# Reading the interface between a minibinder and ribonuclease VapC

The target is ribonuclease VapC from Thermaceae.

Target sequence: MIPERLVLDAGPLIALLHRSDPDHEEAVRGFRRLAEGGARLFLPMPVLFEVFKWLLFQAGPKAAREGLAKVEEGVVVVPFTLEDLEEVRLLLARLPGWGGTLEDAGVALLALRLGAPVWTLNYRDLGAFPALRFWTP

Starting binder sequence: SKKVRRKLSRKAKKIIEKVRAMTELSSKRQAMLFLVELFELFLEAVENGEIEEEDRLDLMFSILNEYR

Predicted starting complex, target first:
């Protein structure tokens, strides 16, 4: 079933963009289903920057800027503030030794706030958040 | 080459028009479907030897940016 709201990390977007990614075909199928099914796709701002850095590395500055704009057209980008960082610190205080990135924690924070599932290719790190729900294609 | 670019632009335009004809989709949903379908078009072009993988994203986004 297609959710009304879905939070993305960078993994599915990069897999969509990267022909040789082992998850490329899954990403294509997932994004096609989400677009056709009417899901609203939410992306924390730091995750968008992560995608931009990948595009810059892969295709140079012109393609990265154009690609960023086109990805932005398809998603709802959510600002990440210092207040959000403080909330992340509170979450991580409950997870001593957790090795995920701040971008991963930002995805978790946004998903918990929205009551929305996450589509990620990094279950090892995001699975540490017990209230977090996941969507797969 | 300019000949390959024109061919891919014509194919991209047909895909974009098809997606826009799906009037029940919001603009954000259409934008994501444009990305998906155009990625597959340009991947096919790489597989057919028409373009190189290293040029795929640049060409695709350039063409998509021209079509509004």
């Amino acid at each position: 079933m297609i959710p009304e709201r879905l939070v993305l990390d960078a993994g599915p977007l990069i897999a969509l963009l990267h022909r040789s990614d082992p998850d490329h075909e899954e990403a294509v199928r997932g994004f096609r289903r989400l677009a056709e099914g009417g899901a609203r796709l939410f992306l924390p701002m730091p995750v968008l920057f992560e995608v931009f850095k990948w595009l810059l590395f892969q295709a140079g500055p012109k393609a990265a800027r154009e690609g960023l704009a086109k990805v932005e057209e398809g998603v709802v980008v959510v600002p990440f503030t210092l207040e959000d960082l403080e909330e992340v610190r509170l979450l991580l205080a409950r997870l001593p030794g957790w090795g995920g990135t701040l971008e991963d924690a930002g995805v978790a924070l946004l998903a918990l706030r929205l009551g929305a599932p996450v589509w990620t290719l990094n279950y090892r790190d995001l699975g540490a958040f017990p209230a977090l729900r996941f969507w797969t294609p | 080459s300019k000949k390959v670019r024109r061919k891919l632009s014509r194919k991209a335009k047909k895909i974009i028009e098809k997606v826009r004809a799906m009037t029940e989709l919001s603009s954000k949903r259409q934008a994501m479907l444009f990305l998906v379908e155009l990625f597959e078009l340009f991947l096919e072009a790489v597989e057919n030897g028409e373009i190189e993988e290293e040029d795929r994203l640049d060409l695709m986004f350039s063409i998509l940016n021209e079509y509004r």

All structures here are computed rather than measured, so every effect on binding is a prediction.

## 1. Position 61

Q: The binder's F61, on helix 3, lies against target residues E66, G67 and K70. What does F to N at position 61 do?

A: The swap is expected to reduce affinity, so F61 stays. The variant cannot be placed reliably, but a small amide probably covers this surface less well than a ring.

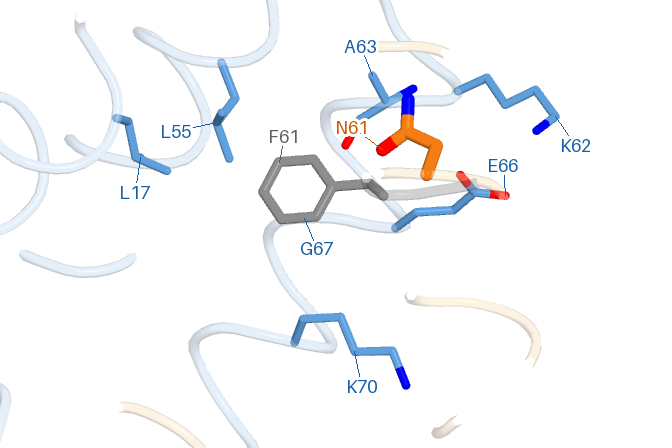
F to N at position 61, overlaid on the parent's pose, with the old side chain gray, the new one orange and target residues, including E66, G67 and K70, blue. Each close-up shows one of several predicted models, with close polar atoms joined by dashes; some don't hold up in repeat predictions, and the text doesn't count them.

## 2. Position 29

Q: On binder helix 2, R29 hydrogen-bonds to the target backbone at A35 and E36 and touches A35 and G38. How does R to L at position 29 fare?

A: This variant is predicted to bind more weakly and is set aside. Its pose is uncertain, though a branched hydrocarbon may poorly suit the exposed backbone where a target helix ends.

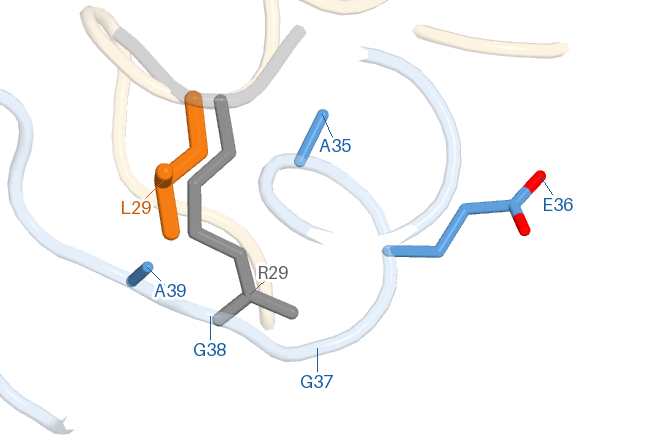
R to L at position 29, beside target A35, E36 and G38.

## 3. Position 28

Q: The binder's K28 rests on target V75 and V76 and hydrogen-bonds to the V75 backbone. What follows from K to L at position 28?

A: The modelled interaction gets weaker, and K28 remains. No dependable structure emerges; perhaps leucine lacks the reach of a long, flexible chain.

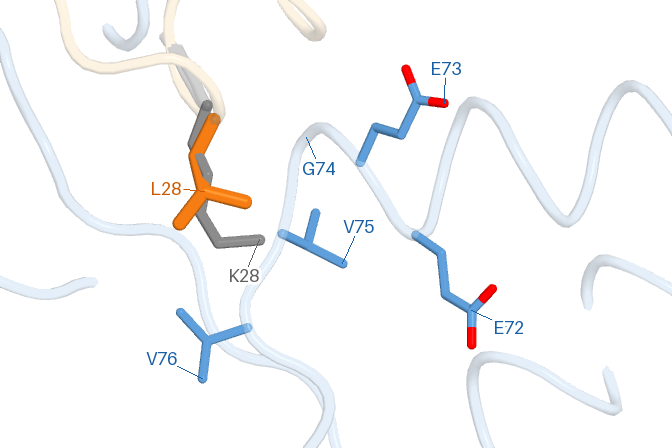
K to L at position 28, near target V75 and V76.

## 4. Position 37

Q: E37 of the binder forms a salt bridge with target R32. What about E to A at position 37?

A: It is expected to hurt, so the parent sequence stands. The new contacts are unresolved, but alanine may be too short to reach the arginine.

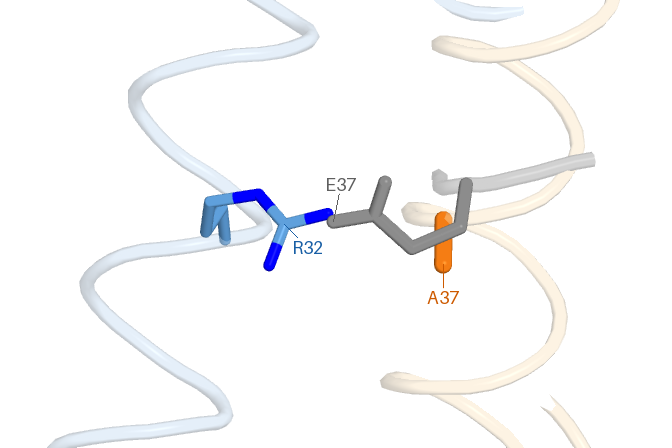
E to A at position 37, with target R32.

## 5. Position 36

Q: The binder's V36 sits against target F31 and R32. How does V to L at position 36 compare?

A: Weaker binding is predicted, and valine stays. Leucine's extra carbon could crowd a snug site, although there is no trustworthy pose to confirm this.

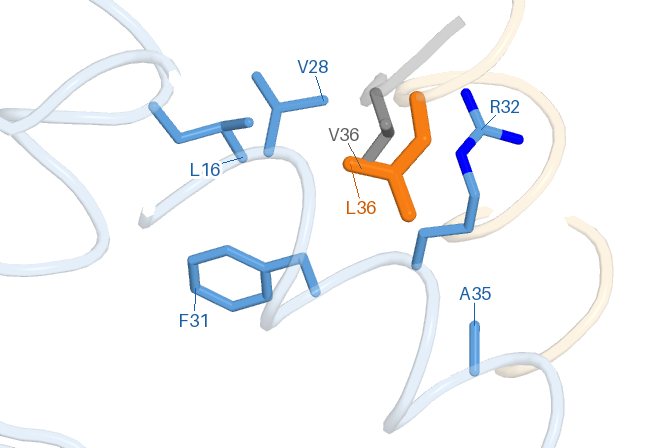
V to L at position 36, facing target F31 and R32.

## 6. Position 40

Q: Binder E40 hydrogen-bonds to target H24 and touches V28. What happens with E to D at position 40?

A: Predicted affinity is about the same, and E40 is retained. Aspartate forms a salt bridge with target R32 instead. Meanwhile, binder L33 loses target R32 and E36, and binder E37 nears the like-charged E36, so gains and losses may cancel.

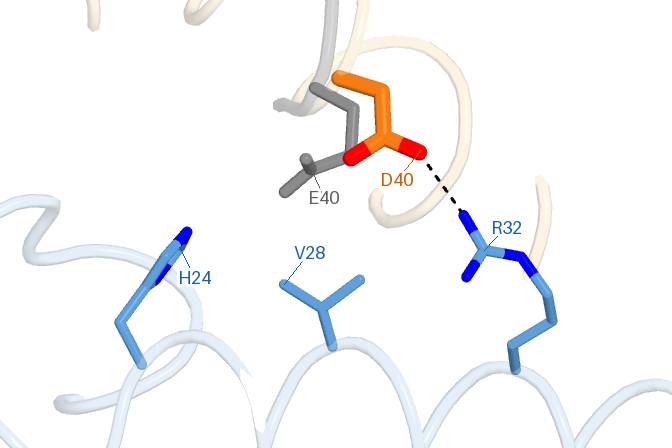
E to D at position 40, among target H24, V28 and R32.

## 7. Position 25

Q: L25, in a binder loop, only grazes target A35 and E36. What does L to K at position 25 bring?

A: The swap is expected to reduce affinity and is dropped. With so little contact before and an uncertain arrangement after, the contacts do not explain why.

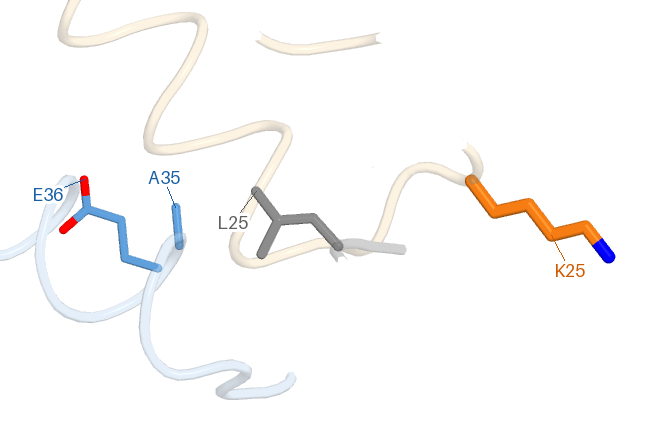
L to K at position 25, overlaid on the parent's pose near target A35 and E36.

## 8. Position 43

Q: On binder helix 2, L43 leans on target R19. Where does L to N at position 43 lead?

A: The variant is predicted to bind far more tightly and becomes the parent sequence. N43 keeps the R19 contact and adds a hydrogen bond to target H24. Elsewhere, binder E40 forms a salt bridge with target R32, while binder R56 and F61 gain contact with target R19 and L17, respectively. A small amide seems to suit this polar spot and may help both helices settle.

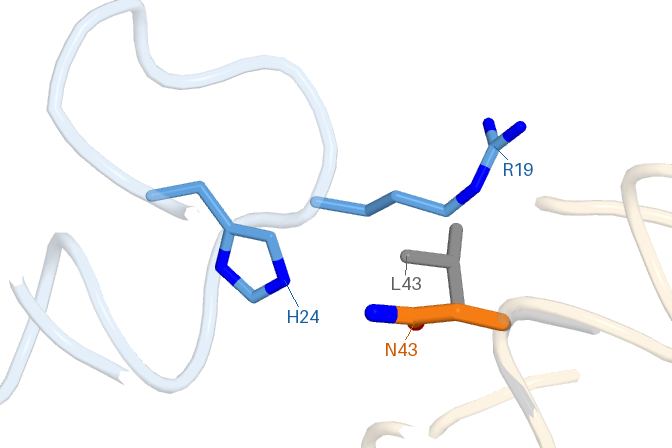
L to N at position 43, with target R19 and H24.

## 9. Position 32

Q: In this parent sequence, M32 nestles among target F31, A35 and G74. What is the effect of M to F at position 32?

A: The modelled interaction gets much weaker, so methionine stays. No clear binding mode emerges, and a rigid ring may not fit where a flexible chain does.

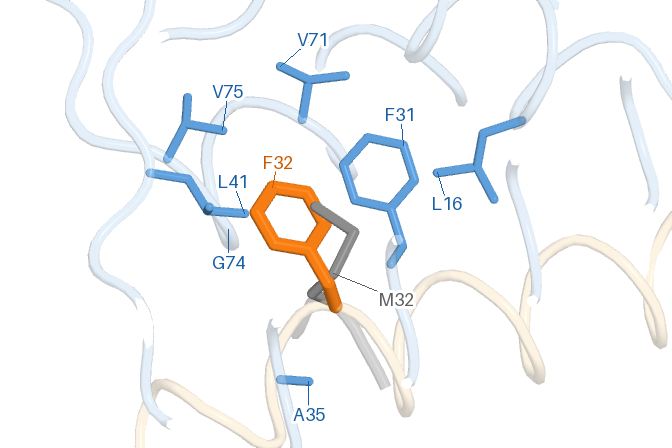
M to F at position 32, amid target F31, A35, L41 and G74.

## 10. Position 39

Q: Binder F39 touches target L16 and L17. How does F to W at position 39 turn out?

A: It is expected to hurt badly and is not kept. The variant's placement is unreliable, but the larger indole plausibly overfills the space.

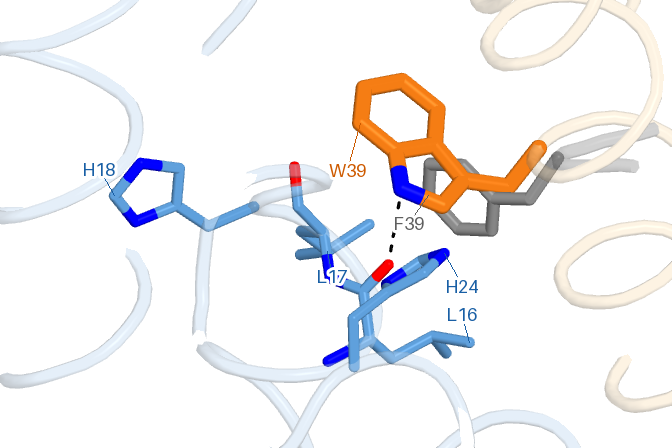
F to W at position 39, near target L16 and L17.

## 11. Position 64

Q: L64, on binder helix 3, lies against target K70. What comes of L to G at position 64?

A: This step is expected to enhance affinity and is carried forward. The G64 backbone hydrogen-bonds to K70, while binder L35 loses contact with that lysine. Removing the side chain may let the lysine reach the backbone near the helix end.

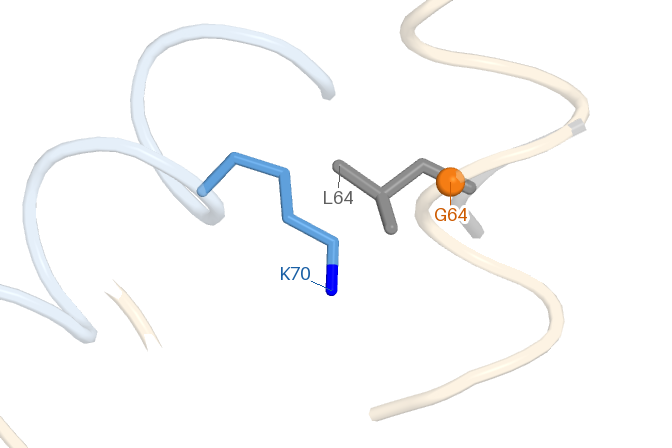
L to G at position 64, beside target K70.

## 12. Position 29

Q: Binder R29 now touches target A35 and G38 without its earlier hydrogen bonds. What does R to S at position 29 do?

A: The modelled interaction gets stronger, and S29 joins the parent sequence. Serine only brushes the target, but binder K28 gains a hydrogen bond to the target E72 backbone, and binder L33 meets target A35 and E36. Binder N65 loses target K70. A small polar residue may let its neighbours settle closer than arginine or leucine allows.

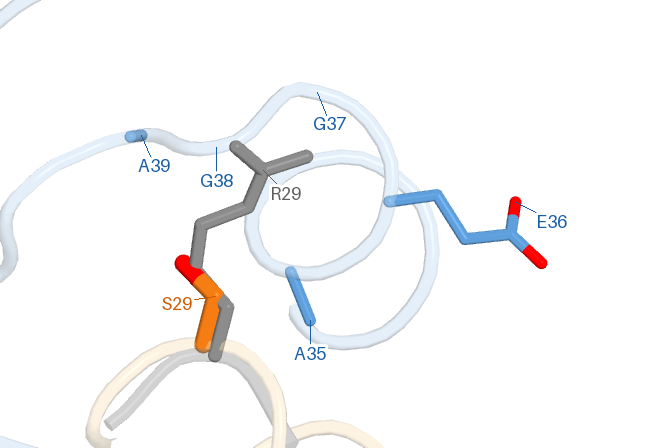
R to S at position 29, near target A35, G38 and A39.

## 13. Position 33

Q: Binder L33 rests on target A35 and E36. What about L to Y at position 33?

A: Predicted binding hardly changes, so leucine remains. Tyrosine keeps both contacts and hydrogen-bonds to target R32, a bond that may merely replace one with water.

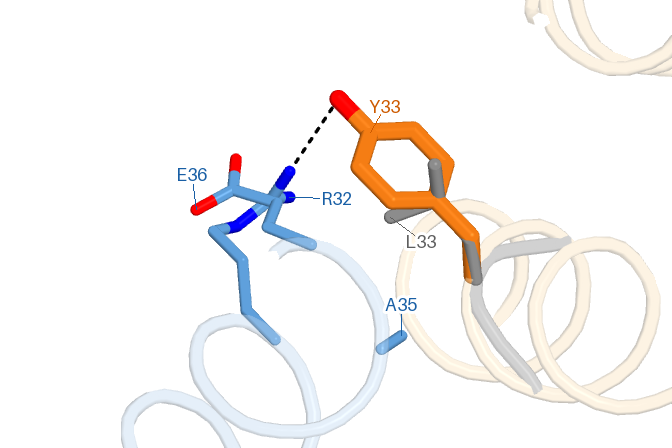
L to Y at position 33, with target R32, A35 and E36.

## 14. Position 39

Q: Binder F39 still contacts target L16 and L17. What follows from F to V at position 39?

A: Tighter binding is predicted, and the swap is kept. Valine holds only L16, but binder L35 and F61 gain target L16 and L55, respectively, while binder L33 loses target A35. Together with the tryptophan result, this suggests that less bulk here lets neighbouring side chains fit better.

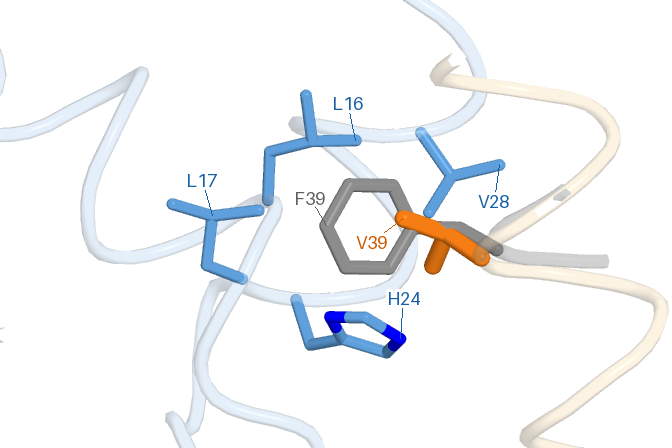
F to V at position 39, facing target L16 and L17.

## 15. Position 37

Q: Binder E37 retains its salt bridge to target R32. How does E to Q at position 37 compare?

A: The modelled interaction holds steady, and the parent sequence stands. Glutamine lies against R32 without the salt bridge, and binder L33 regains target A35. The charge appears dispensable here.

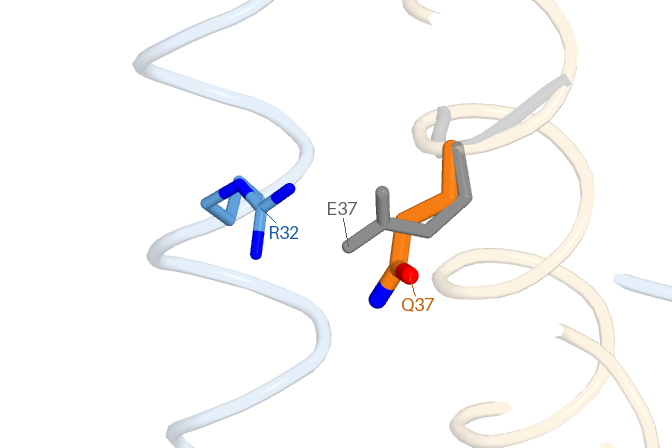
E to Q at position 37, beside target R32.

## 16. Position 28

Q: Binder K28 hydrogen-bonds to the target backbone at E72 and V75 and runs along G74, V75 and V76. What happens with K to M at position 28?

A: Little change in affinity is expected, and lysine stays. Methionine loses the hydrogen bonds but preserves the other contacts. Length and flexibility may matter most, although leucine was tried in an earlier parent sequence.

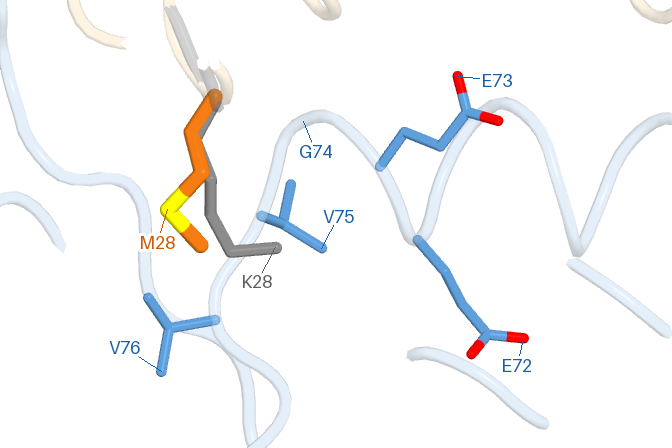
K to M at position 28, along target E72, G74, V75 and V76.

## 17. Position 37

Q: With binder E37 paired to target R32, what does E to Y at position 37 bring?

A: It is expected neither to help nor to hurt, so glutamate remains. Tyrosine only skims target R32 and E36, while binder L33 regains target A35. The salt bridge again looks optional; alanine's earlier cost may reflect its different parent sequence rather than its reach.

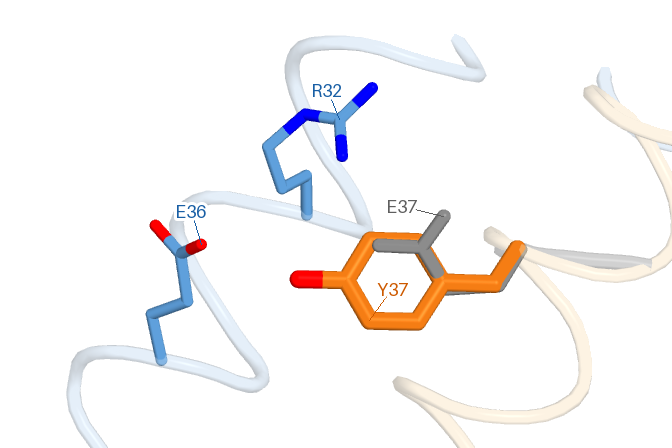
E to Y at position 37, near target R32 and E36.

## What this target wants from a binder

The best design carries S29, V39, N43 and G64 and is predicted to bind far more tightly than the start.

Final binder sequence: SKKVRRKLSRKAKKIIEKVRAMTELSSKSQAMLFLVELVELFNEAVENGEIEEEDRLDLMFSIGNEYR

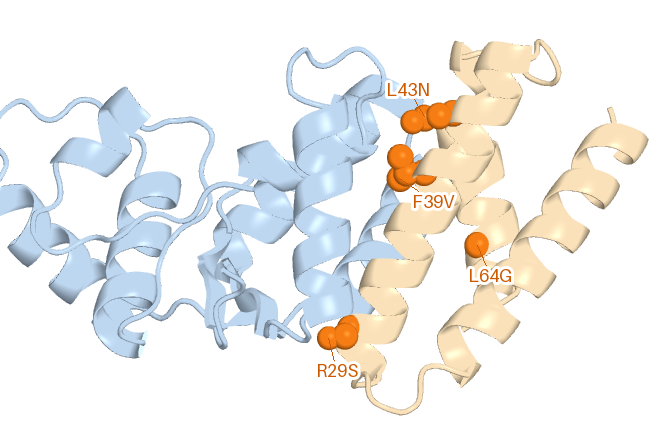
The final complex, with the target pale blue, the binder pale orange and side chains that differ from the start as orange spheres.

The predictions favor a hydrophobic core built from binder M32, L35, V36 and V39 on helix 2 and L57 and F61 on helix 3. Among the residues tried, they prefer flexible methionine at 32, compact valines at 36 and 39, and an aromatic ring at 61.

Around that core, they favor a small amide at 43 facing target H24, serine at 29, a long unbranched chain at 28, and glycine at 64, whose backbone meets target K70. Binder acids pair with target R19 and R32, though position 37 also tolerates glutamine or tyrosine in the final design.

The models argue against extra bulk at binder positions 32, 36 and 39, leucine at 28 or 29, lysine at 25, asparagine at 61 and, at least in the starting design, alanine at 37.